# Side-chain chemistry at a minibinder interface with acyl carrier protein

## The site and the starting interface

The site on bacterial acyl carrier protein places exposed hydrophobic side chains among carboxylates, beside a polar loop. The chemical problem is to cover that nonpolar surface while compensating the charged groups that lose water along with it. The binder is a 92-residue helical miniprotein. All structures and outcomes described here come from computational prediction and assessment of the interface, with nothing measured.

Target sequence: MEPFERELLELICTTCNFDDVEMDKIDRHAPLIGPESPLGADSLDALEIAVTIQREYGVRMDSENTSRTVLQSLATLAQYVDSNRAH

Starting binder: SSPEEDARARRQLKAILKQLVEIHDEGEAAGEKPDEKKVEALRAELNAMDQSISGVQLLMERINLMLEFPFSDDPEIAQIVAETINVARDFM

Predicted complex (target, then binder):
């Protein structure tokens, strides 16, 4: 797991109250949202993640970078946020 | 707030958000803006909720913005509303 992916996972778990997550066991390519998500994140969690990402990094999803594509996995989210945030 | 209070509030917010998406989908299908009376009813429902439940405050703030300004001329607010609807639609 890359360092920024771990940073994002920690932020998500804190914000969405996912307790007792074993960070090193999370598959970076697993579905982030939905019934097969290792976090069990639902539609409200997806919204909370999107709002949190905008607040923390100033990054928005849009018609070309939809939430379905960006929130597919921890890896896709991390790549999108890192590529679009201010440095 | 307790885990039980948080869970109850989340269920109510999820139901409100689902209805809000449905209202927006109905307007889009008809080529019209969302039905203002239905939006006002959802706003009243949200306002009746306990506003002090800490486990859902961020979500309540975002959903309240959507219900208070469904037709804003401010392009930034209009964009926030559209983005929120799209996220909800993608994962409901």
């Amino acid at each position: 797991m890359e360092p920024f992916e771990r940073e994002l996972l920690e932020l998500i778990c804190t914000t969405c109250n996912f307790d007792d997550v074993e960070m090193d066991k999370i598959d970076r390519h697993a579905p982030l949202i939905g019934p097969e998500s290792p976090l069990g994140a639902d539609s409200l969690d997806a919204l909370e993640i999107a709002v949190t990402i905008q607040r923390e990094y100033g990054v928005r999803m849009d018609s070309e970078n939809t939430s379905r594509t960006v929130l597919q996995s921890l890896a896709t989210l991390a790549q999108y946020v890192d590529s679009n945030r201010a440095h | 707030s307790s885990p039980e209070e948080d869970a109850r509030a989340r269920r109510q917010l999820k139901a409100i958000l689902k209805q809000l998406v449905e209202i927006h989908d109905e307007g889009e299908a008809a080529g019209e803006k969302p039905d203002e009376k239905k939006v006002e009813a959802l706003r009243a429902e949200l306002n009746a909720m306990d506003q002090s439940i800490s486990g859902v405050q961020l979500l309540m703030e975002r959903i309240n913005l959507m219900l208070e300004f469904p037709f804003s001329d401010d392009p930034e607010i209009a964009q926030i509303v559209a983005e929120t609807i799209n996220v909800a639609r993608d994962f409901m």

On binder helix 1, Arg10 forms salt bridges with target Asp42, Asp45 and Glu48, and Lys14 pairs with target Asp42. On helix 3, Leu58 and Leu59 cover the target surface around Leu47 and Val51. On helix 4, Glu83 and Asp90 pair with target Arg60 and Arg68, respectively, while Val87 and Phe91 add nonpolar contacts. This design is the first lead, and changes carry forward only when they improve on the current lead.

## Contacts along the binder helices

Step 1 sets p.Glu76Trp + p.Glu83Asp + p.Thr84Val + p.Arg89Phe against the current lead, and the lead has a large predicted advantage. The variant cannot be placed reliably on the target. Binder Glu83 originally pairs with target Arg60, and binder Thr84 rests on target Leu47, while the other two positions contribute little contact. The shorter aspartate may miss its partner, but no single change can be blamed.

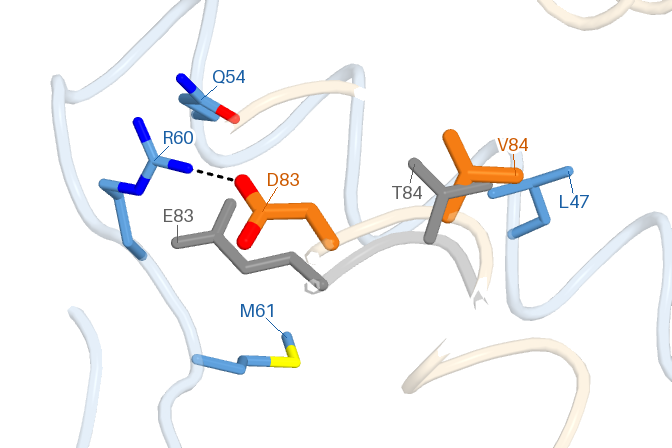
Changes p.Glu83Asp + p.Thr84Val near target Leu47 and Arg60, with old side chains gray, new ones orange and target residues blue. Throughout, dashed lines are the polar contacts of just the one model drawn; some don't hold up in repeat predictions, and the text doesn't count them.

In step 2, the p.Phe91Pro variant is predicted to bind far more weakly than the current lead. Binder Phe91 lies against target Ile33, Ser43, Ala46, Ser67, Arg68 and Leu71, whereas the proline variant yields no dependable complex. Proline removes the aromatic ring and a backbone NH, so it probably costs both packing and helix stability.

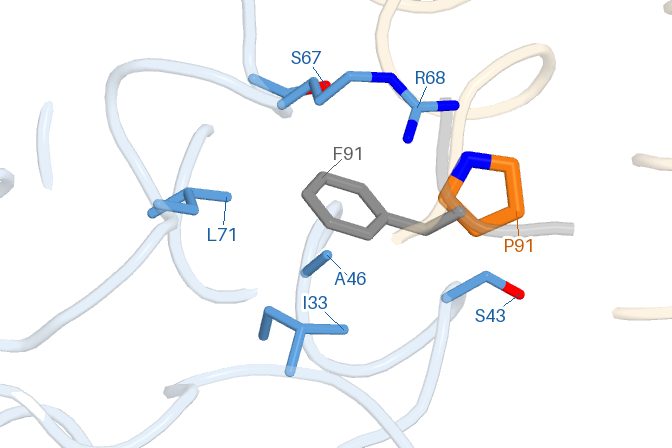
Change p.Phe91Pro among target Ile33, Ala46, Ser67 and Leu71.

Taken on its own, p.Leu58Trp in step 3 appears to strongly disfavor modelled binding. Binder Leu58 contacts target Val51 and Arg55, but tryptophan meets target Glu48 instead. Binder Leu59 also leaves target Leu47, and binder Glu83 loses target Arg60. The rigid indole seems too bulky to let the neighboring contacts close.

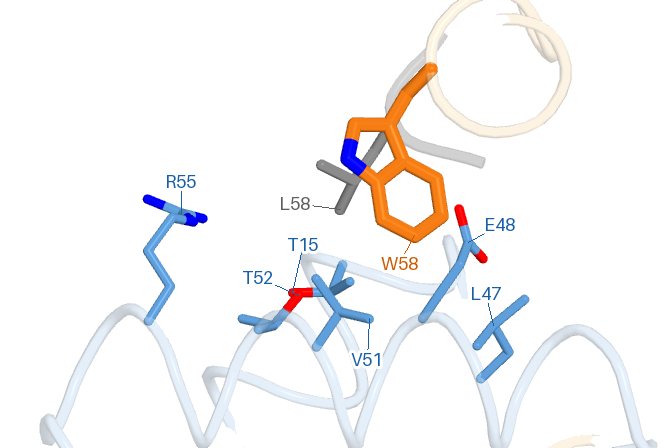
Change p.Leu58Trp beside target Glu48, Val51 and Arg55.

Step 4 compares p.Arg10Ala + p.Leu58Val with the current lead, and the prediction heavily favors the lead. No clear binding arrangement emerges. Alanine cannot replace the salt bridges of binder Arg10, and valine shortens the side chain facing target Val51 and Arg55. Either loss could matter.

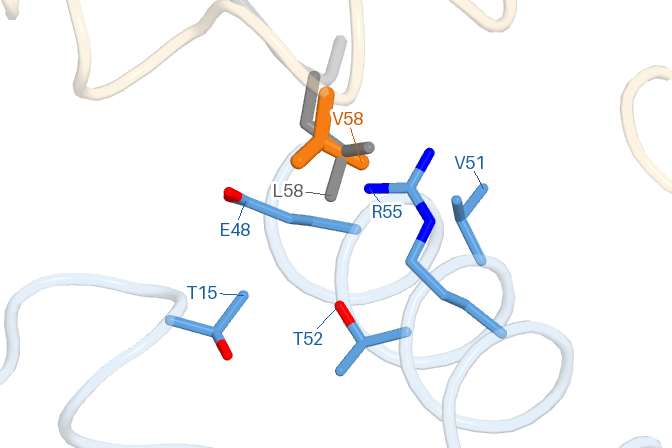
Change p.Leu58Val facing target Glu48, Val51 and Arg55.

The p.Arg10Met + p.Asp90Ser variant of step 5 is expected to bind much more weakly than the current lead. Its position on the target is uncertain. The changes neutralize both the binder arginine facing the target's acidic cluster and the binder aspartate paired with target Arg68, plausibly loosening two attachment points together.

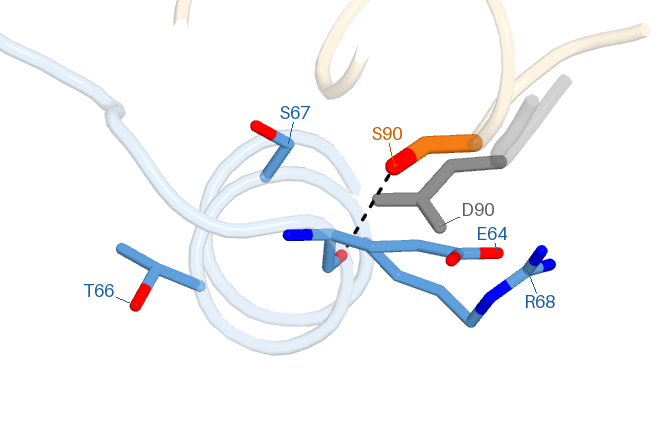
Change p.Asp90Ser near target Ser67 and Arg68.

## The periphery and the central patch

By itself, p.Ile23Thr in step 6 appears to favor predicted binding, and the variant becomes the current lead. Neither side chain keeps a contact with the target. Binder Lys14 gains packing against target Asp42, but the contacts do not explain how this distant change helps.

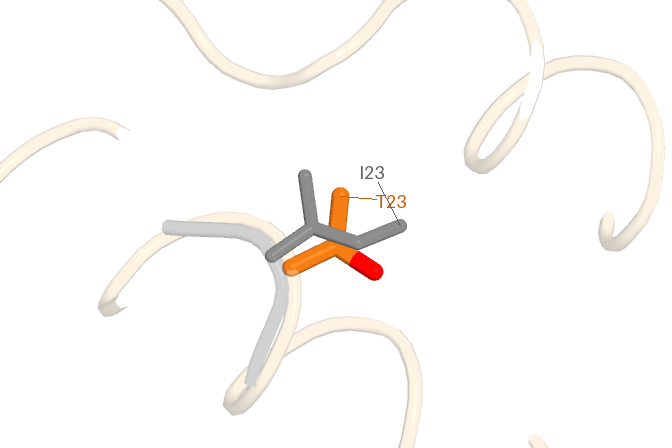
Change p.Ile23Thr, with no target residue close enough to draw.

Step 7 weighs p.Asp90Asn against the current lead, with a large computed advantage to the lead. Asparagine keeps the hydrogen bond to target Ser67 and the contact with target Arg68, adding a backbone hydrogen bond to the latter. Binder Leu13, however, loses target Leu44. Removing a negative charge near an arginine may contribute, though these modest differences hardly account for the size of the drop.

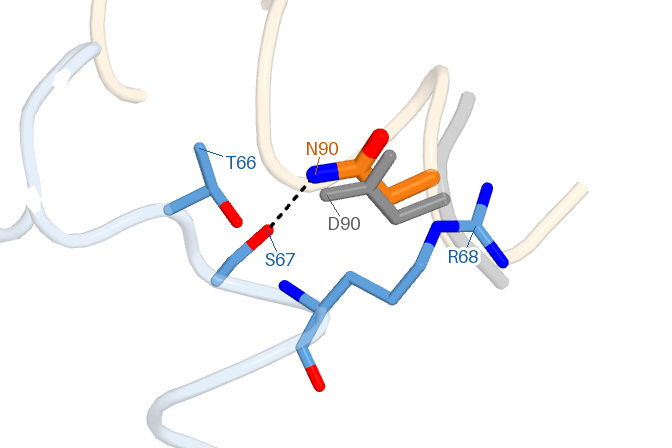
Change p.Asp90Asn beside target Thr66, Ser67 and Arg68.

In step 8, the p.Leu58Met + p.Phe69His variant is predicted to bind more tightly and becomes the current lead. Binder Met58 retains leucine's contacts with target Glu48 and Val51, reaches target Arg55, and adds a backbone hydrogen bond to Glu48. Binder position 69 stays out of contact. A flexible, unbranched chain may fit where tryptophan does not, although the two changes are not tested separately.

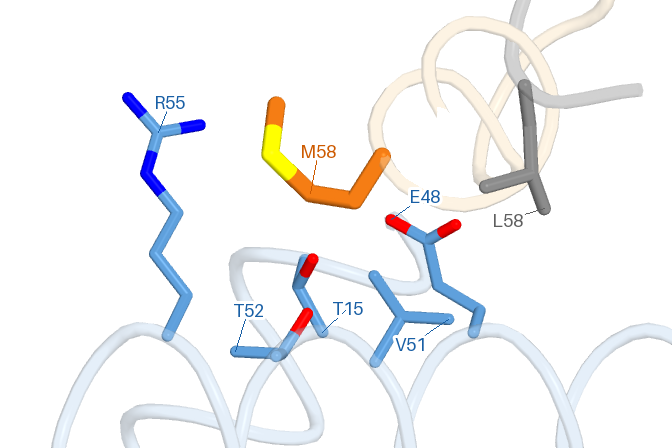
Change p.Leu58Met near target Glu48, Val51 and Arg55, with the old binder laid onto the new pose.

Alone, p.Thr84Glu in step 9 appears neutral for predicted binding and is not retained. Threonine only grazes target Leu47, while the longer glutamate rests against it. Binder Arg10 gains a salt bridge to target Glu48, but binder Arg62 approaches the like-charged target Arg55, and hydrogen bonds to target Asn17 and Glu48 disappear. Gains and losses may cancel.

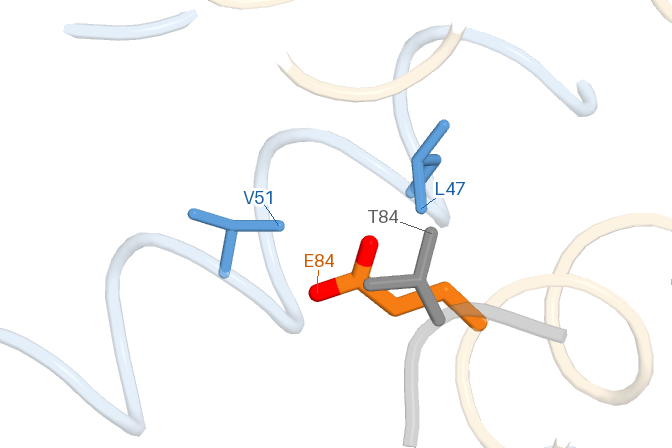
Change p.Thr84Glu next to target Leu47 and Val51.

## Helix 1 and the acidic cluster

Step 10 sets p.Arg11Ala + p.Lys14Gln against the current lead, and the predicted advantage goes to the lead. Binder position 11 has no lasting target contact in either form. Binder Gln14 still touches target Leu44 but exchanges lysine's salt bridge to target Asp42 for a hydrogen bond to target Ser43, probably a poorer match for this acidic patch.

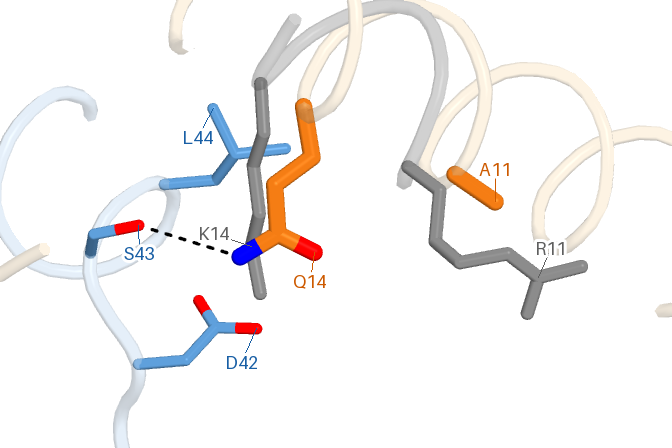
Changes p.Arg11Ala + p.Lys14Gln with target Asp42, Ser43 and Leu44.

The p.Lys14Val + p.Leu17Tyr variant of step 11 has weaker computed binding than the current lead. Binder Tyr17 covers target Leu44 and Leu47, which leucine only brushes. Binder Val14 keeps target Leu44 but cannot pair with Asp42, and binder Val87 loses target Ser67. The added packing apparently fails to repay these losses.

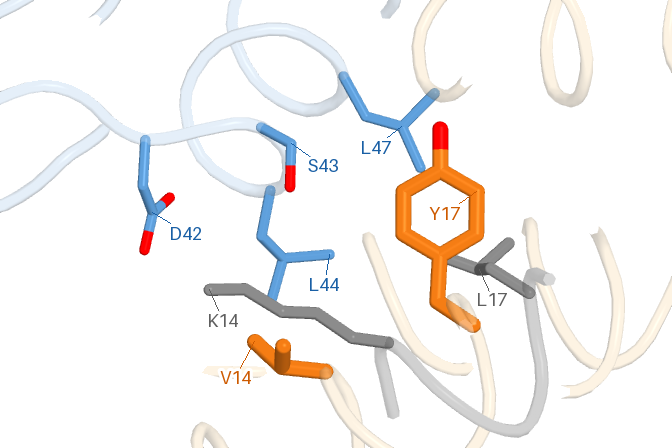
Changes p.Lys14Val + p.Leu17Tyr opposite target Asp42, Leu44 and Leu47.

Taken together, p.Arg10His + p.Gln79Ala in step 12 appear to strongly disfavor predicted binding. Binder His10 hydrogen-bonds to target Asp42, where arginine forms salt bridges with both Asp42 and Asp45. Binder Ala79 gives up glutamine's contact with target Arg60. Histidine is shorter and mostly uncharged, so it likely compensates the carboxylates poorly, although both changes may contribute.

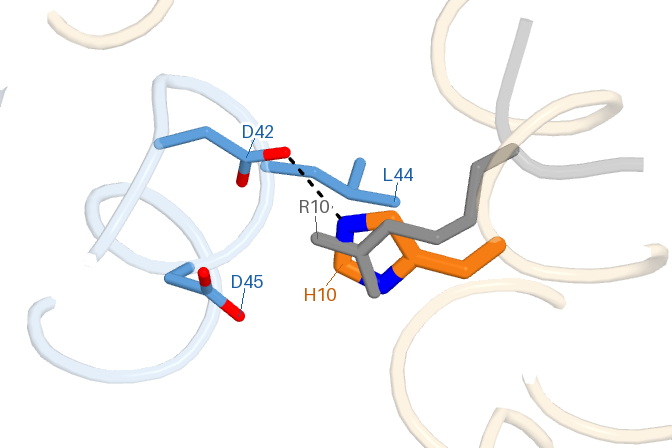
Change p.Arg10His beside target Asp42, Leu44 and Asp45.

## The surface around target Leu47 and its flanks

Step 13 compares p.Leu59Val + p.Glu83Ala + p.Val87Ala + p.Phe91Tyr with the current lead, which holds a wide modelled advantage. The binder shifts on the target. Its Val59 loses target Leu47, its Ala83 loses target Arg60, its Ala87 loses target Ala50 and Ser67, and its Tyr91 no longer reaches target Leu71. Shortening several side chains at once probably leaves the interface underfilled.

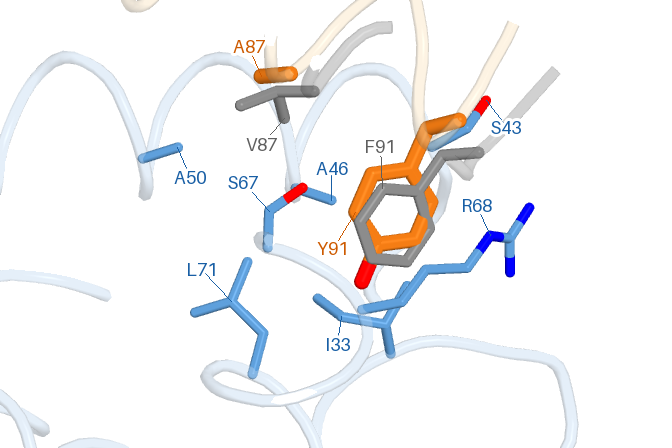
Changes p.Val87Ala + p.Phe91Tyr near target Ala46, Ala50, Ser67 and Leu71.

In step 14, p.Asp90Asn, now on the Met58 background, is predicted to bind more weakly than the current lead. Asparagine hydrogen-bonds to target Ser67, Arg68 and the Glu64 backbone. Meanwhile, binder Glu83 nears the like-charged target Asp62, and binder Ala88 loses target Leu47. Those costs, or the missing charge, may outweigh the new hydrogen bonds.

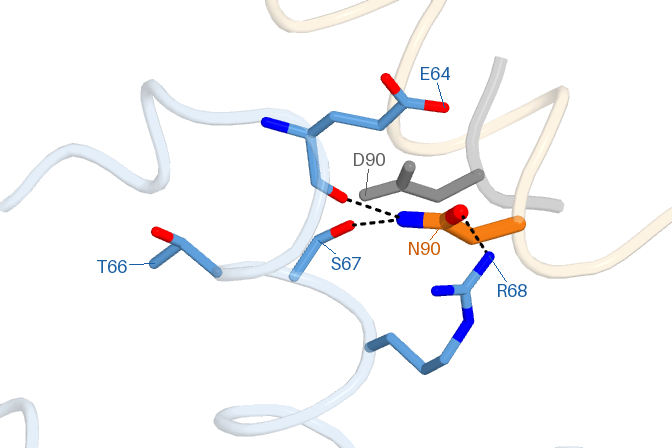
Change p.Asp90Asn with target Glu64, Ser67 and Arg68.

As a group, p.Arg10Asn + p.Leu17Arg + p.Gln79Asn + p.Ala88Leu in step 15 appear highly unfavorable to computed binding. The complex is too uncertain to assign new contacts. Possible causes include losing the salt bridges of binder Arg10, placing a charge beside target Leu44 and Leu47, and crowding Leu47 where binder Ala88 sits.

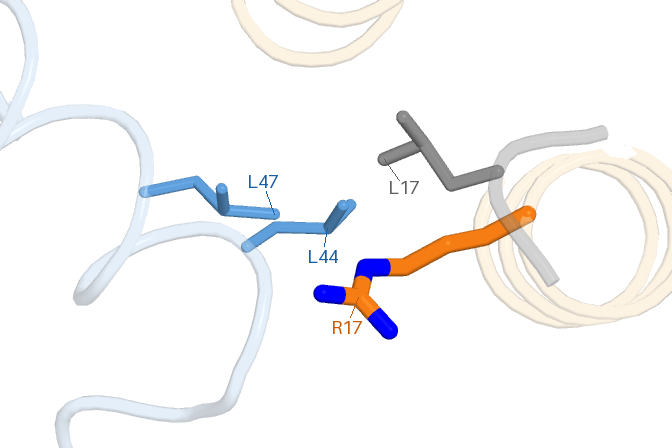
Change p.Leu17Arg near target Leu44 and Leu47, with the variant laid onto the earlier design's pose.

Step 16 tests p.Lys14Gln alone against the current lead, with a large predicted advantage to the lead. The salt bridge to target Asp42 again gives way to a hydrogen bond with target Ser43, and hydrogen bonds to target Asn17 and Glu48 are lost elsewhere. This isolates the value of binder Lys14, although it is unclear why adding the non-contacting p.Arg11Ala softens the penalty in step 10.

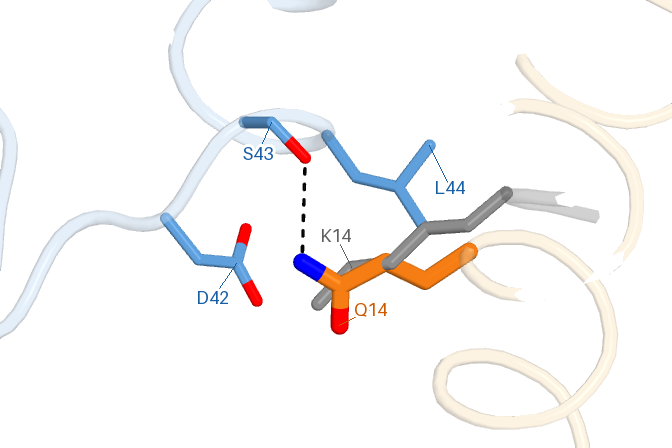
Change p.Lys14Gln facing target Asp42, Ser43 and Leu44.

## Helices 3 and 4 and the target loop

In step 17, the p.Glu61His + p.Asn64Arg + p.Val87Met + p.Asp90Asn variant is expected to bind more tightly and becomes the current lead. Binder Val87 touches target Leu47, Ala50 and Ser67, whereas Met87 spans target Ala50, Val51, Gln54, Met61 and Asp62. Binder Asn90 hydrogen-bonds to the backbone of target Ser63, and binder Glu83 trades its salt bridge with target Arg60 for a hydrogen bond to target Gln54. Binder His61 drops a salt bridge to target Arg55, and binder position 64 remains out of contact.

Methionine's reach between the target helix and loop is a plausible source of the gain, but it is not isolated. Because p.Asp90Asn is unfavorable alone, it may be helpful here or merely tolerated.

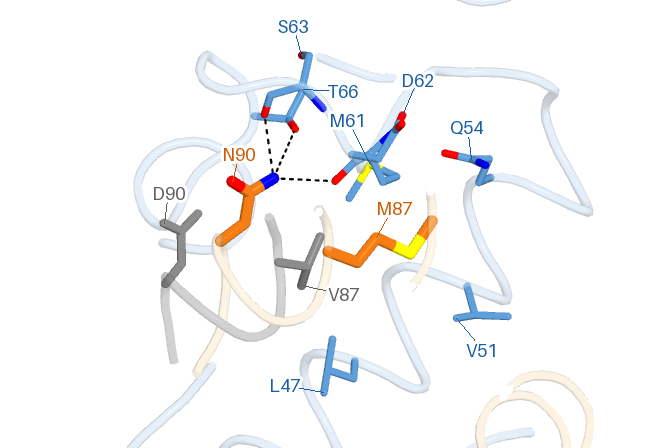
Changes p.Val87Met + p.Asp90Asn near target Val51, Gln54, Met61, Asp62 and Ser63.

In combination, p.Leu13Val + p.Gln57Leu + p.Leu59Arg + p.Asn90Tyr in step 18 appear to sharply disfavor modelled binding. The binder moves, and its Arg59 contacts target Asn17 in place of leucine's partners, Leu47 and Glu48. Binder Tyr90 lies along target Asp62 to Glu64 but loses the hydrogen bond to Ser63, while contacts at binder positions 13 and 57 change little. A charge at the nonpolar center may drive the displacement.

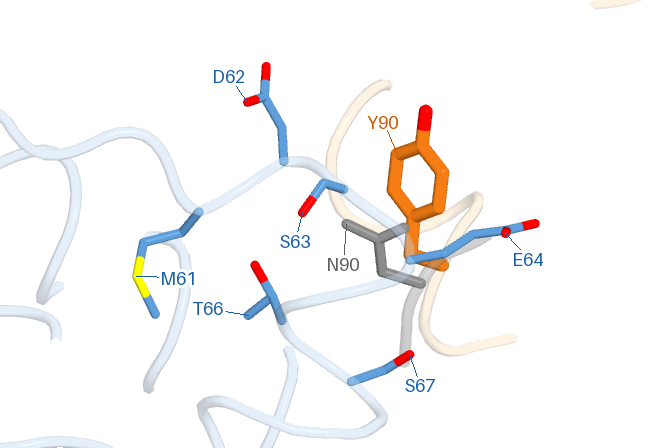
Change p.Asn90Tyr along target Asp62, Ser63, Glu64 and Ser67.

Step 19 sets p.Lys14Gln + p.Met87Val against the current lead, and the prediction strongly favors the lead. The binder settles differently, with its Val87 on target Ala46, Leu47 and Ala50, away from Met61 and Asp62. Binder position 14 touches only target Leu44 before and after. The result fits a role for methionine's reach, but p.Lys14Gln is already costly alone in step 16, so the cause remains ambiguous.

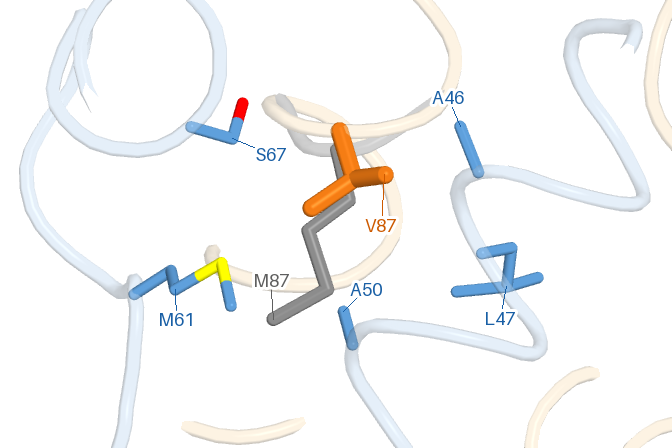
Change p.Met87Val near target Ala46, Leu47, Ala50 and Met61, with the old binder laid onto the new pose.

## The interface as a whole

The best design comes from step 17 and carries p.Ile23Thr + p.Leu58Met + p.Glu61His + p.Asn64Arg + p.Phe69His + p.Val87Met + p.Asp90Asn. Its interface is modelled with confidence, and its predicted binding is far better than that of the starting design.

Final binder: SSPEEDARARRQLKAILKQLVETHDEGEAAGEKPDEKKVEALRAELNAMDQSISGVQMLMHRIRLMLEHPFSDDPEIAQIVAETINMARNFM

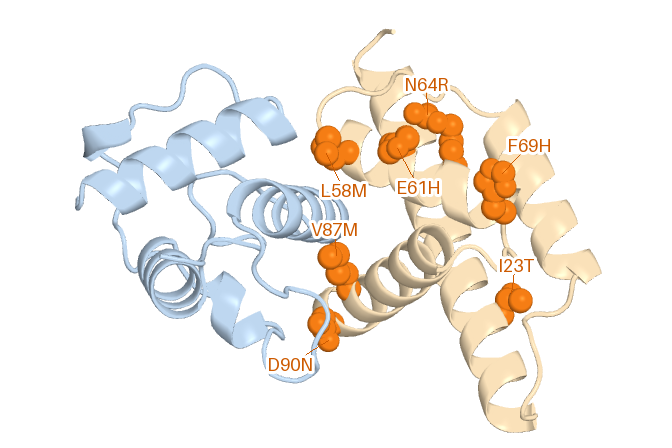
The final complex, with the target pale blue, the binder pale orange and side chains that differ from the start as orange spheres.

The predictions favor a nonpolar center with positive charge on one flank. On binder helix 1, Arg10 pairs with target Asp42 and Asp45 and joins Leu13 and Lys14 in covering target Leu44. Every variant lacking Arg10 fares much worse, though each carries other changes. Lysine is preferred at binder position 14 even though its salt bridge is absent from the final model.

At the center, the predictions favor flexible methionine at binder position 58 over target Glu48 and Arg55, and leucine at position 59 against target Leu47. On helix 4, the favored combination has Met87 reaching toward target Met61, Phe91 covering target Ala46, Leu47 and Leu71, and hydrogen-bonding side chains at binder positions 83 and 90.

In the binder, the predictions argue against tryptophan at 58, proline at 91, glutamine at 14, and asparagine at 90 as a lone change. Less directly, they also argue against removing the charge at 10, introducing one at 59, or shortening several central side chains together.